Mutating a nanobody against bacterial arsenate reductase

The starting design was a 115-residue nanobody with no reliably predicted way of sitting on its target, a bacterial arsenate reductase. All structures and outcomes here came from computer prediction rather than from experiment. Residues are numbered sequentially along each chain, not by an antibody scheme.

Target sequence: MSQAKIYYNPRCSKSRATLKLLQEQGVEVETINYLENPPTSEELDNICQGLGIEPIALIRTKEKRFSELGLSISQPLSREKWFEIMIQNPILIERPIVVYQNKVVLGRPPENVLDILK

Starting design: QVQLVESGGALVQPGGSLRLSCAASGFTSRPNLMRWYRQAPGKEREWVAGMMVSLDIISYEDSVKGRFTISRDDARNTVYLQMNSLKPEDTAVYYCNVEARRNYWGQGTQVTVSS

Predicted structure:
């Protein structure tokens, strides 16, 4: 049995739409409110690898919190430090993130989730 | 009671140095961030330097990089701002800011860079 995992914010419309699409496809879904239960460093690393991106690309750099921390996109931090920043400041994590089998997608737009169900 | 007390502000010549201190007390939760801000007359308060405490990540506003150094003395619960090669445009009231569960601010200390 394959279960999808969605890291989502229930107050984010794209998060809600992505979850709805998964449910309409009959997929069993584990929901994770990443604001309350942030991913671990290992989970974030797996997510970034699955998306084919560097950690900075998973960060919402236009979020006020990013500038409040004094961060810049060019700052020479290790992968692990970027993950720890996201864990300590989960509002920074781009969402929704869907993990299904060995694939990862961002539900932006929500319809992207249909590609990983194929 | 949470209390932040800045000190070290002074009148100094261009090219001079100052060390600002921010003594922190009364915190019941671990600080996340320790930061310095400044505000020149008629301008908005601007971020200068910051430290993410648990990760020891330090960041600086571009105009102060290489001239200012933020540091911490855990034993004294004090954060510092070493300011070198001071310029007239560094003239401002400097404020300590500590984030824990809430943001806390000190009263400010005046730095004036003038001939």
């Amino acid at each position: 049995m394959s279960q999808a995992k969605i890291y989502y914010n229930p107050r984010c419309s794209k998060s809600r739409a992505t979850l709805k699409l998964l449910q309409e496809q009959g997929v069993e879904v584990e929901t994770i409110n990443y604001l309350e239960n942030p991913p671990t460093s290992e989970e974030l690393d797996n997510i970034c690898q699955g998306l084919g991106i560097e950690p900075i690309a998973l960060i919402r750099t236009k979020e006020k919190r990013f500038s409040e921390l004094g961060l810049s996109i060019s700052q020479p931090l290790s992968r692990e430090k970027w993950f720890e920043i996201m864990i300590q400041n989960p509002i920074l994590i781009e969402r929704p993130i869907v993990v299904y089998q060995n694939k990862v997608v961002l539900g932006r737009p929500p319809e992207n989730v249909l590609d990983i169900l194929k | 009671q949470v209390q932040l007390v800045e000190s070290g502000g002074a009148l100094v010549q261009p090219g001079g140095s100052l060390r600002l201190s921010c003594a922190a007390s009364g915190f019941t939760s671990r600080p996340n961030l320790m930061r310095w801000y400044r505000q020149a007359p008629g301008k908005e308060r601007e971020w200068v330097a910051g430290m993410m405490v648990s990760l020891d990540i330090i960041s600086y506003e571009d105009s102060v990089k290489g001239r200012f150094t933020i540091s911490r003395d855990d034993a004294r619960n004090t954060v510092y701002l070493q300011m070198n090669s001071l310029k007239p445009e560094d003239t401002a009231v400097y404020y300590c800011n500590v984030e824990a569960r809430r943001n806390y601010w000190g009263q400010g200390t005046q730095v004036t860079v003038s001939s």

Each variant was made from the working design, the best so far, and compared with it. Mutations always refer to the nanobody.

Consider first isoleucine in place of Met52, in CDR2. Predicted affinity rose. The nanobody now had a credible pose, with Ile52 against the target's Leu69. A branched, less flexible side chain may suit this hydrophobic spot better than methionine. This became the working design.

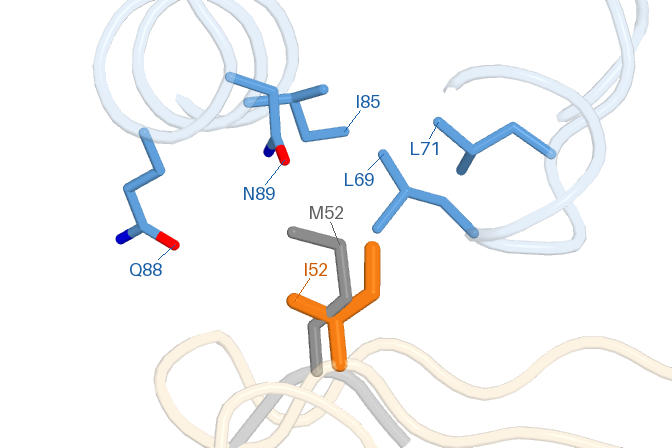
Isoleucine in place of Met52 near target Leu69, Leu71 and Ile85, with the old side chain gray, the new one orange and target residues blue. These views use one predicted model apiece and draw its polar contacts as dashes; only those that persist from model to model count as bonds in the text.

The variant with isoleucine in place of Pro31, in CDR1, and valine in place of Ile57, in CDR2, was predicted to bind better. Neither residue at 31 made a consistent contact. Ile57 had touched the target's Leu77, Lys81 and Ile85, while Val57 kept only Leu77. However, Ile52 gained the target's Ile85, and the backbone of Ile58 formed a hydrogen bond to target Gln75. The smaller valine may have let the loop settle. Both mutations were kept.

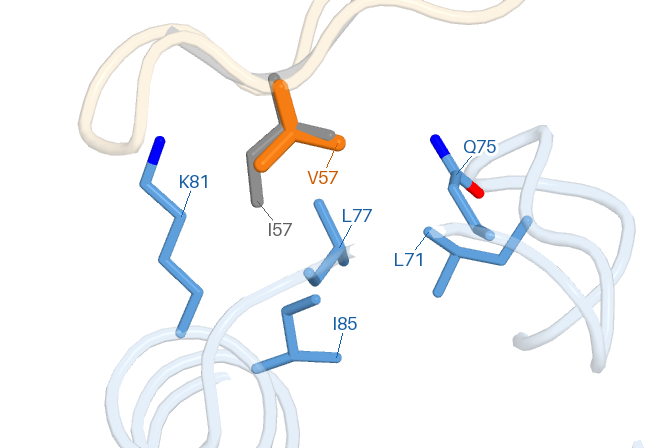
Valine in place of Ile57, with target Leu77, Lys81 and Ile85.

Next came glutamine in place of Ser54 and histidine in place of Ile58, both in CDR2. The prediction was reduced binding. Ser54's hydrogen bond to target Gln88 and Ile58's backbone bond to target Gln75 both dwindled to glancing contacts, so either mutation could have been responsible.

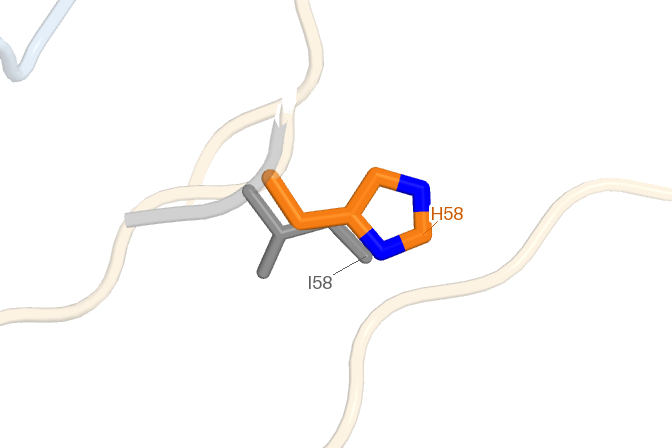
Histidine in place of Ile58, with no target residue close enough to draw.

With aspartate in place of Ser54 and glutamate in place of Ser59, modelled affinity fell sharply. No dependable pose remained. Besides Ser54's bond to Gln88, the earlier design had Ser59 nestled against target Gly70, hydrogen bonding to its backbone and to Gln75. Acids are costly to bury, and the target's nearby Glu84 may have repelled Asp54.

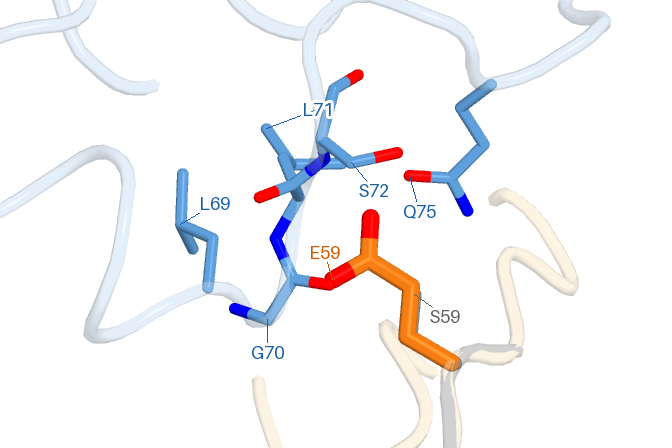
Glutamate in place of Ser59, laid onto the earlier pose, with target Gly70 and Gln75.

The variant carrying leucine in place of Ile58 and threonine in place of Ser59 was judged a better binder by the prediction. Leu58 preserved the backbone bond to target Gln75, and Thr59 still rested on Gly70 but lacked both of serine's hydrogen bonds. The contacts did not explain the gain. Both mutations entered the working design.

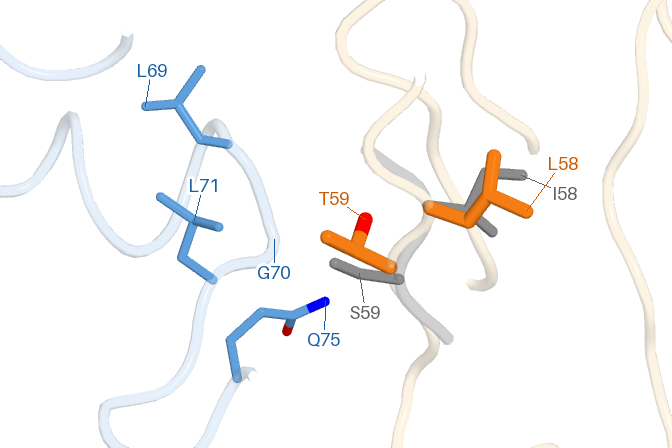
Threonine in place of Ser59 and leucine in place of Ile58, with target Gly70 and Gln75.

For alanine in place of Ser54 with glutamate in place of Val57, the forecast was greatly reduced binding. Glu57 stayed on target Leu77 and gained a salt bridge to Lys81, but alanine could not keep the hydrogen bond to Gln88. The nanobody's Ile52 also left Ile85, and its Leu55 lost a backbone bond to Lys81. One new charge pair apparently could not offset these losses.

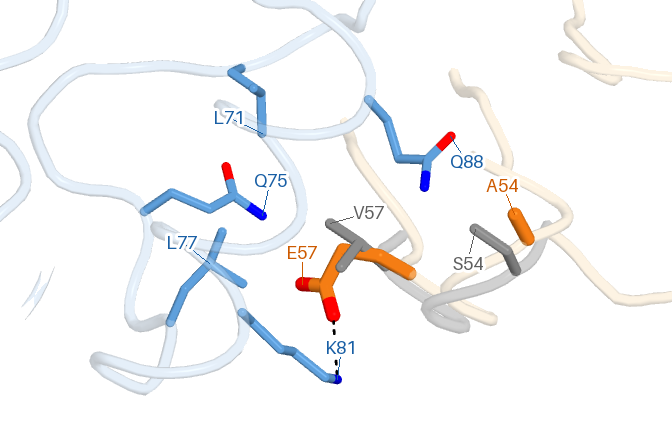
Glutamate in place of Val57 and alanine in place of Ser54, with target Leu77, Lys81 and Gln88.

Consider glutamate in place of Arg30, in CDR1, and aspartate in place of Thr59. Predicted affinity dropped steeply, and the pose became uncertain. Arg30 had only grazed target Gln88, whereas Thr59 had lain against Gly70. As with glutamate earlier, an acid at 59 may have fitted poorly against the target's backbone, though neither was tested alone.

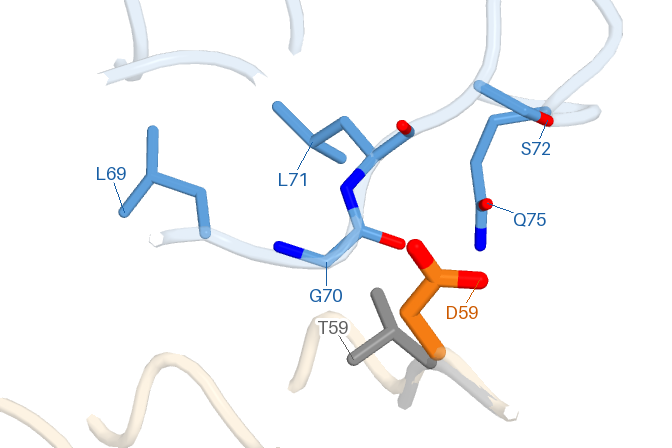
Aspartate in place of Thr59, laid onto the earlier pose, with target Leu69, Gly70 and Gln75.

The variant with tryptophan in place of Leu33, in CDR1, was predicted to bind far worse. Leu33 had packed against target Leu69, and this single mutation left no convincing pose. The large indole ring probably did not fit where leucine had.

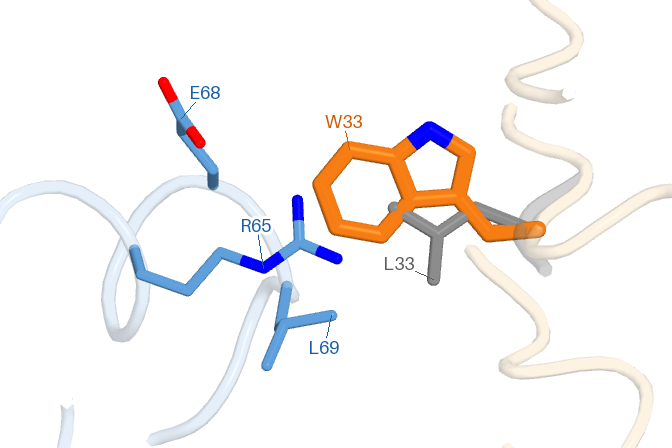
Tryptophan in place of Leu33, with target Arg65, Glu68 and Leu69.

Asparagine in place of Leu33 came with glutamate in place of Leu58. The computed verdict was much weaker binding. Polar Asn33 only brushed the target's Leu69 and Arg65, and the nanobody's Arg35 ended up near Arg65, positive against positive. Glu58 retained the backbone bond to Gln75, and Thr59 gained one to the backbone of Leu69. Lost hydrophobic packing at 33 was a plausible cause.

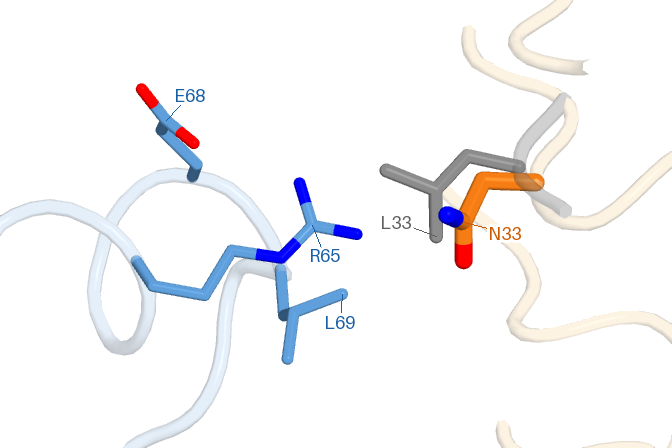
Asparagine in place of Leu33, with target Arg65, Glu68 and Leu69.

With asparagine in place of Leu55 and leucine in place of Val57, expected affinity was greatly lowered. The nanobody could no longer be placed with confidence. Leu55 had covered the target's Glu84 and Ile85 and bonded to Lys81 through its backbone, while Val57 had met Leu77. A polar amide was probably a poor cover for Ile85.

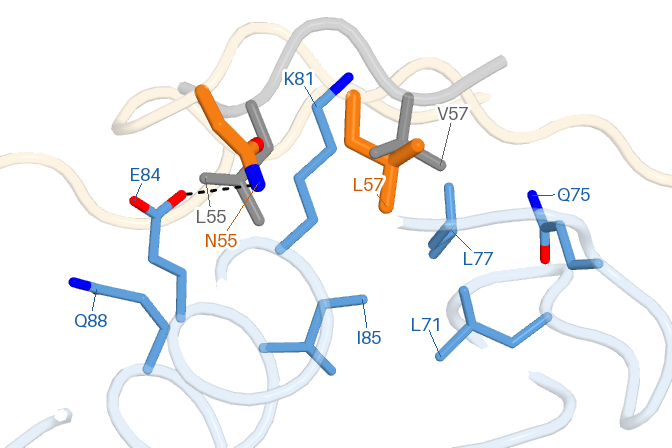
Asparagine in place of Leu55 and leucine in place of Val57, with target Leu77, Lys81, Glu84 and Ile85.

The variant with lysine in place of Arg30 had about the same predicted binding. Arginine's faint contact with target Gln88 disappeared, suggesting that it had contributed little. The working design kept Arg30.

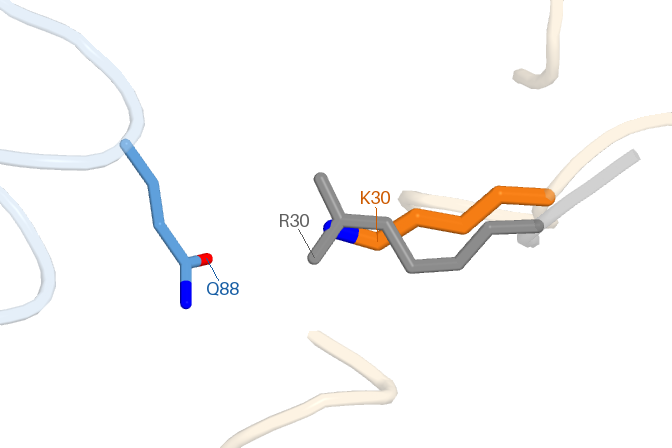
Lysine in place of Arg30, with target Gln88.

Then came lysine in place of Ser54 and proline in place of Leu55. The prediction was enhanced binding. Lys54 exchanged serine's hydrogen bond for packing on the target's Gln88 and Glu84, plus a salt bridge to Glu84. Pro55 lay against Lys81, Glu84 and Ile85 of the same helix. Proline has no backbone NH to donate, and the nanobody's Asp56 took over the backbone bond to Lys81, while Ile52 lost touch with Ile85. Charge pairing and a stiffer loop may both have helped. Both mutations were carried forward.

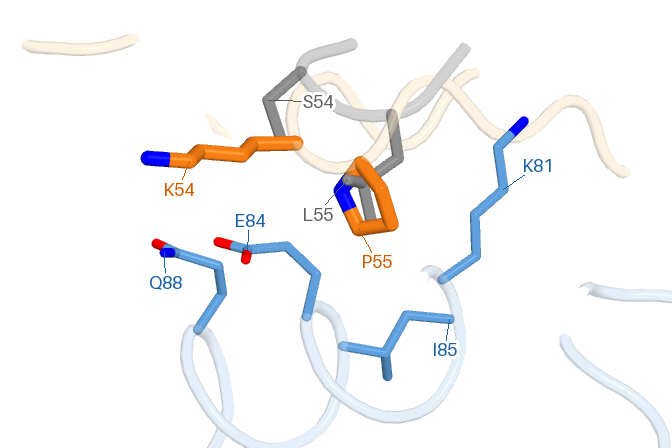
Proline in place of Leu55 and lysine in place of Ser54, with target Lys81, Glu84, Ile85 and Gln88.

Consider tryptophan in place of Ile52 and arginine in place of Lys54. Modelled affinity was far lower, with no trustworthy pose. Ile52 had fitted against the target's Leu69 and Leu71. Arginine preserved the charge that had paired with Glu84, making tryptophan's bulk the likelier, though unproven, cause.

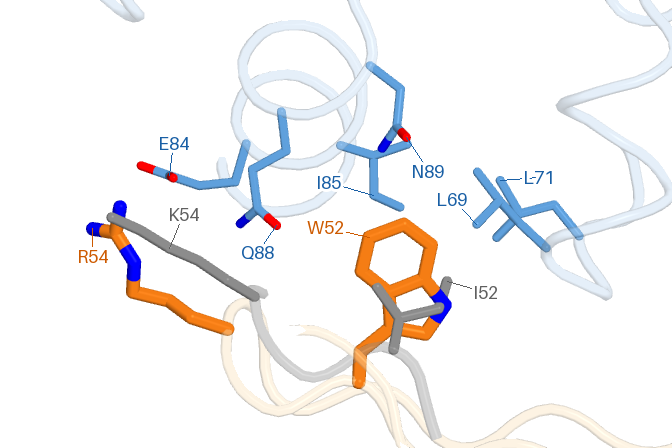
Tryptophan in place of Ile52 and arginine in place of Lys54, with target Leu69, Leu71 and Glu84.

The variant with leucine in place of Val57 and serine in place of Leu58 was predicted to bind worse. Leu57 still reached target Leu77, but Ser58 lost the backbone bond to Gln75, and Pro55 came away from Lys81. Side chains can evidently influence backbone contacts, perhaps by shifting the loop.

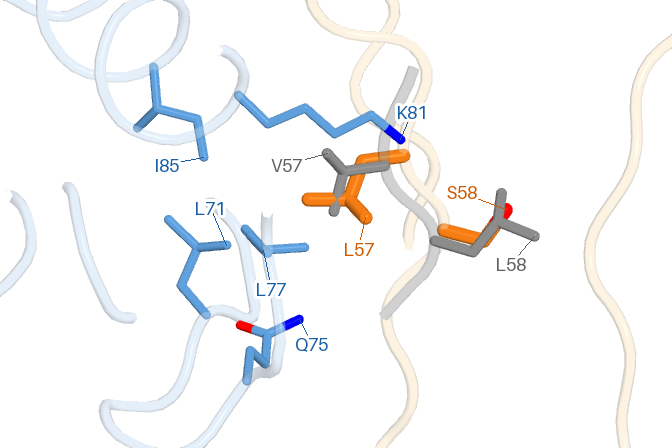
Leucine in place of Val57 and serine in place of Leu58, with target Gln75, Leu77 and Lys81.

For isoleucine in place of Pro55 with glycine in place of Val57, the forecast was severely reduced binding. No clear pose emerged. Glycine had no side chain to offer target Leu77, and together with the removal of proline it may have left the loop too flexible to stay on the Lys81 to Ile85 stretch.

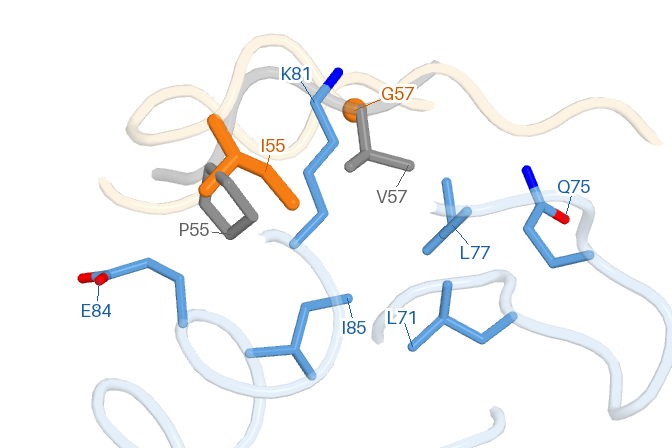
Isoleucine in place of Pro55 and glycine in place of Val57, laid onto the earlier pose, with target Leu77, Lys81 and Ile85.

With phenylalanine in place of Ile52 and tyrosine in place of Leu58, predicted affinity fell a long way. Phe52 touched the target's Leu69, Leu71 and now Ile85, Tyr58 kept the backbone bond to Gln75, and Val57 gained Lys81. But Lys54 lost its Glu84 salt bridge and its Gln88 packing. The nanobody's Glu99 moved away from the like-charged target Glu68, while Arg35 approached Arg65. The rings may have bought extra packing by displacing the nanobody.

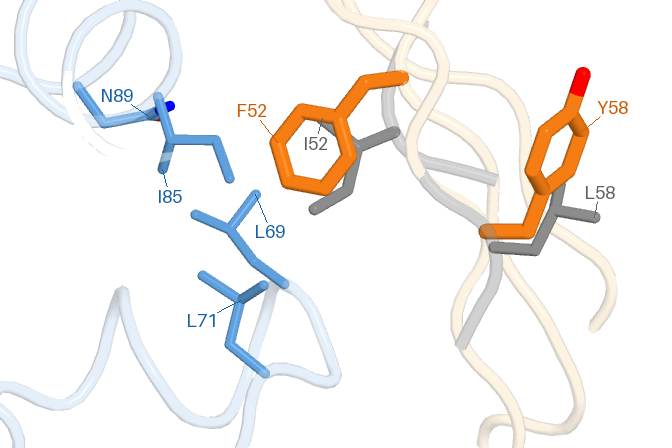
Phenylalanine in place of Ile52 and tyrosine in place of Leu58, with target Leu69, Leu71 and Ile85.

The best design overall was the one that had gained Lys54 and Pro55, on top of Ile31, Ile52, Val57, Leu58 and Thr59. It had a confidently modelled interface and was predicted to bind far better than the start.

Final design: QVQLVESGGALVQPGGSLRLSCAASGFTSRINLMRWYRQAPGKEREWVAGMIVKPDVLTYEDSVKGRFTISRDDARNTVYLQMNSLKPEDTAVYYCNVEARRNYWGQGTQVTVSS

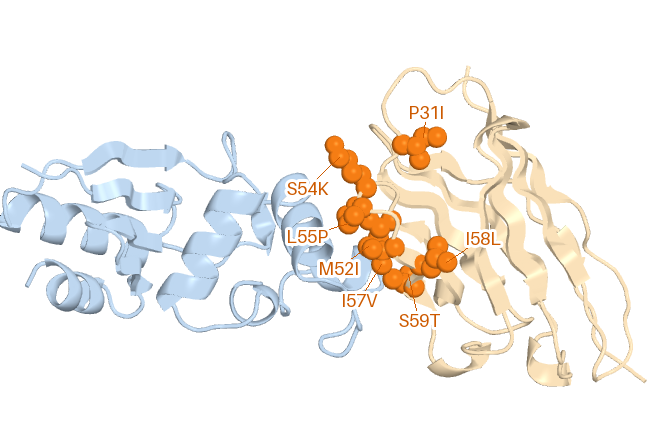
The final complex, target pale blue and nanobody pale orange, with side chains that differ from the start as orange spheres.

The predictions favored an interface carried mainly by CDR2, with medium-sized aliphatic side chains on the target's hydrophobic patch: Leu33 and Ile52 on Leu69, Ile52 also on Leu71, and Val57 on Leu77. Against the target's helix they favored Lys54 pairing with Glu84 and Pro55 covering Ile85. Backbone bonds from Asp56 and Leu58 held target Lys81 and Gln75, while small, neutral Thr59 and framework Trp47 rested on Gly70. Around the edge, Arg35 bonded to the backbone of target Glu68, Glu99 in CDR3 paired with Arg65 despite lying near Glu68, and the replaceable Arg30 bonded to Gln88 in the final model.

The predictions disfavored aromatic bulk at 33 and 52, polar residues at 33 and 55, acids at 54, 57 and 59, and glycine at 57. Of these, only tryptophan at 33 was tested alone, so the rest remain inferences from paired mutations.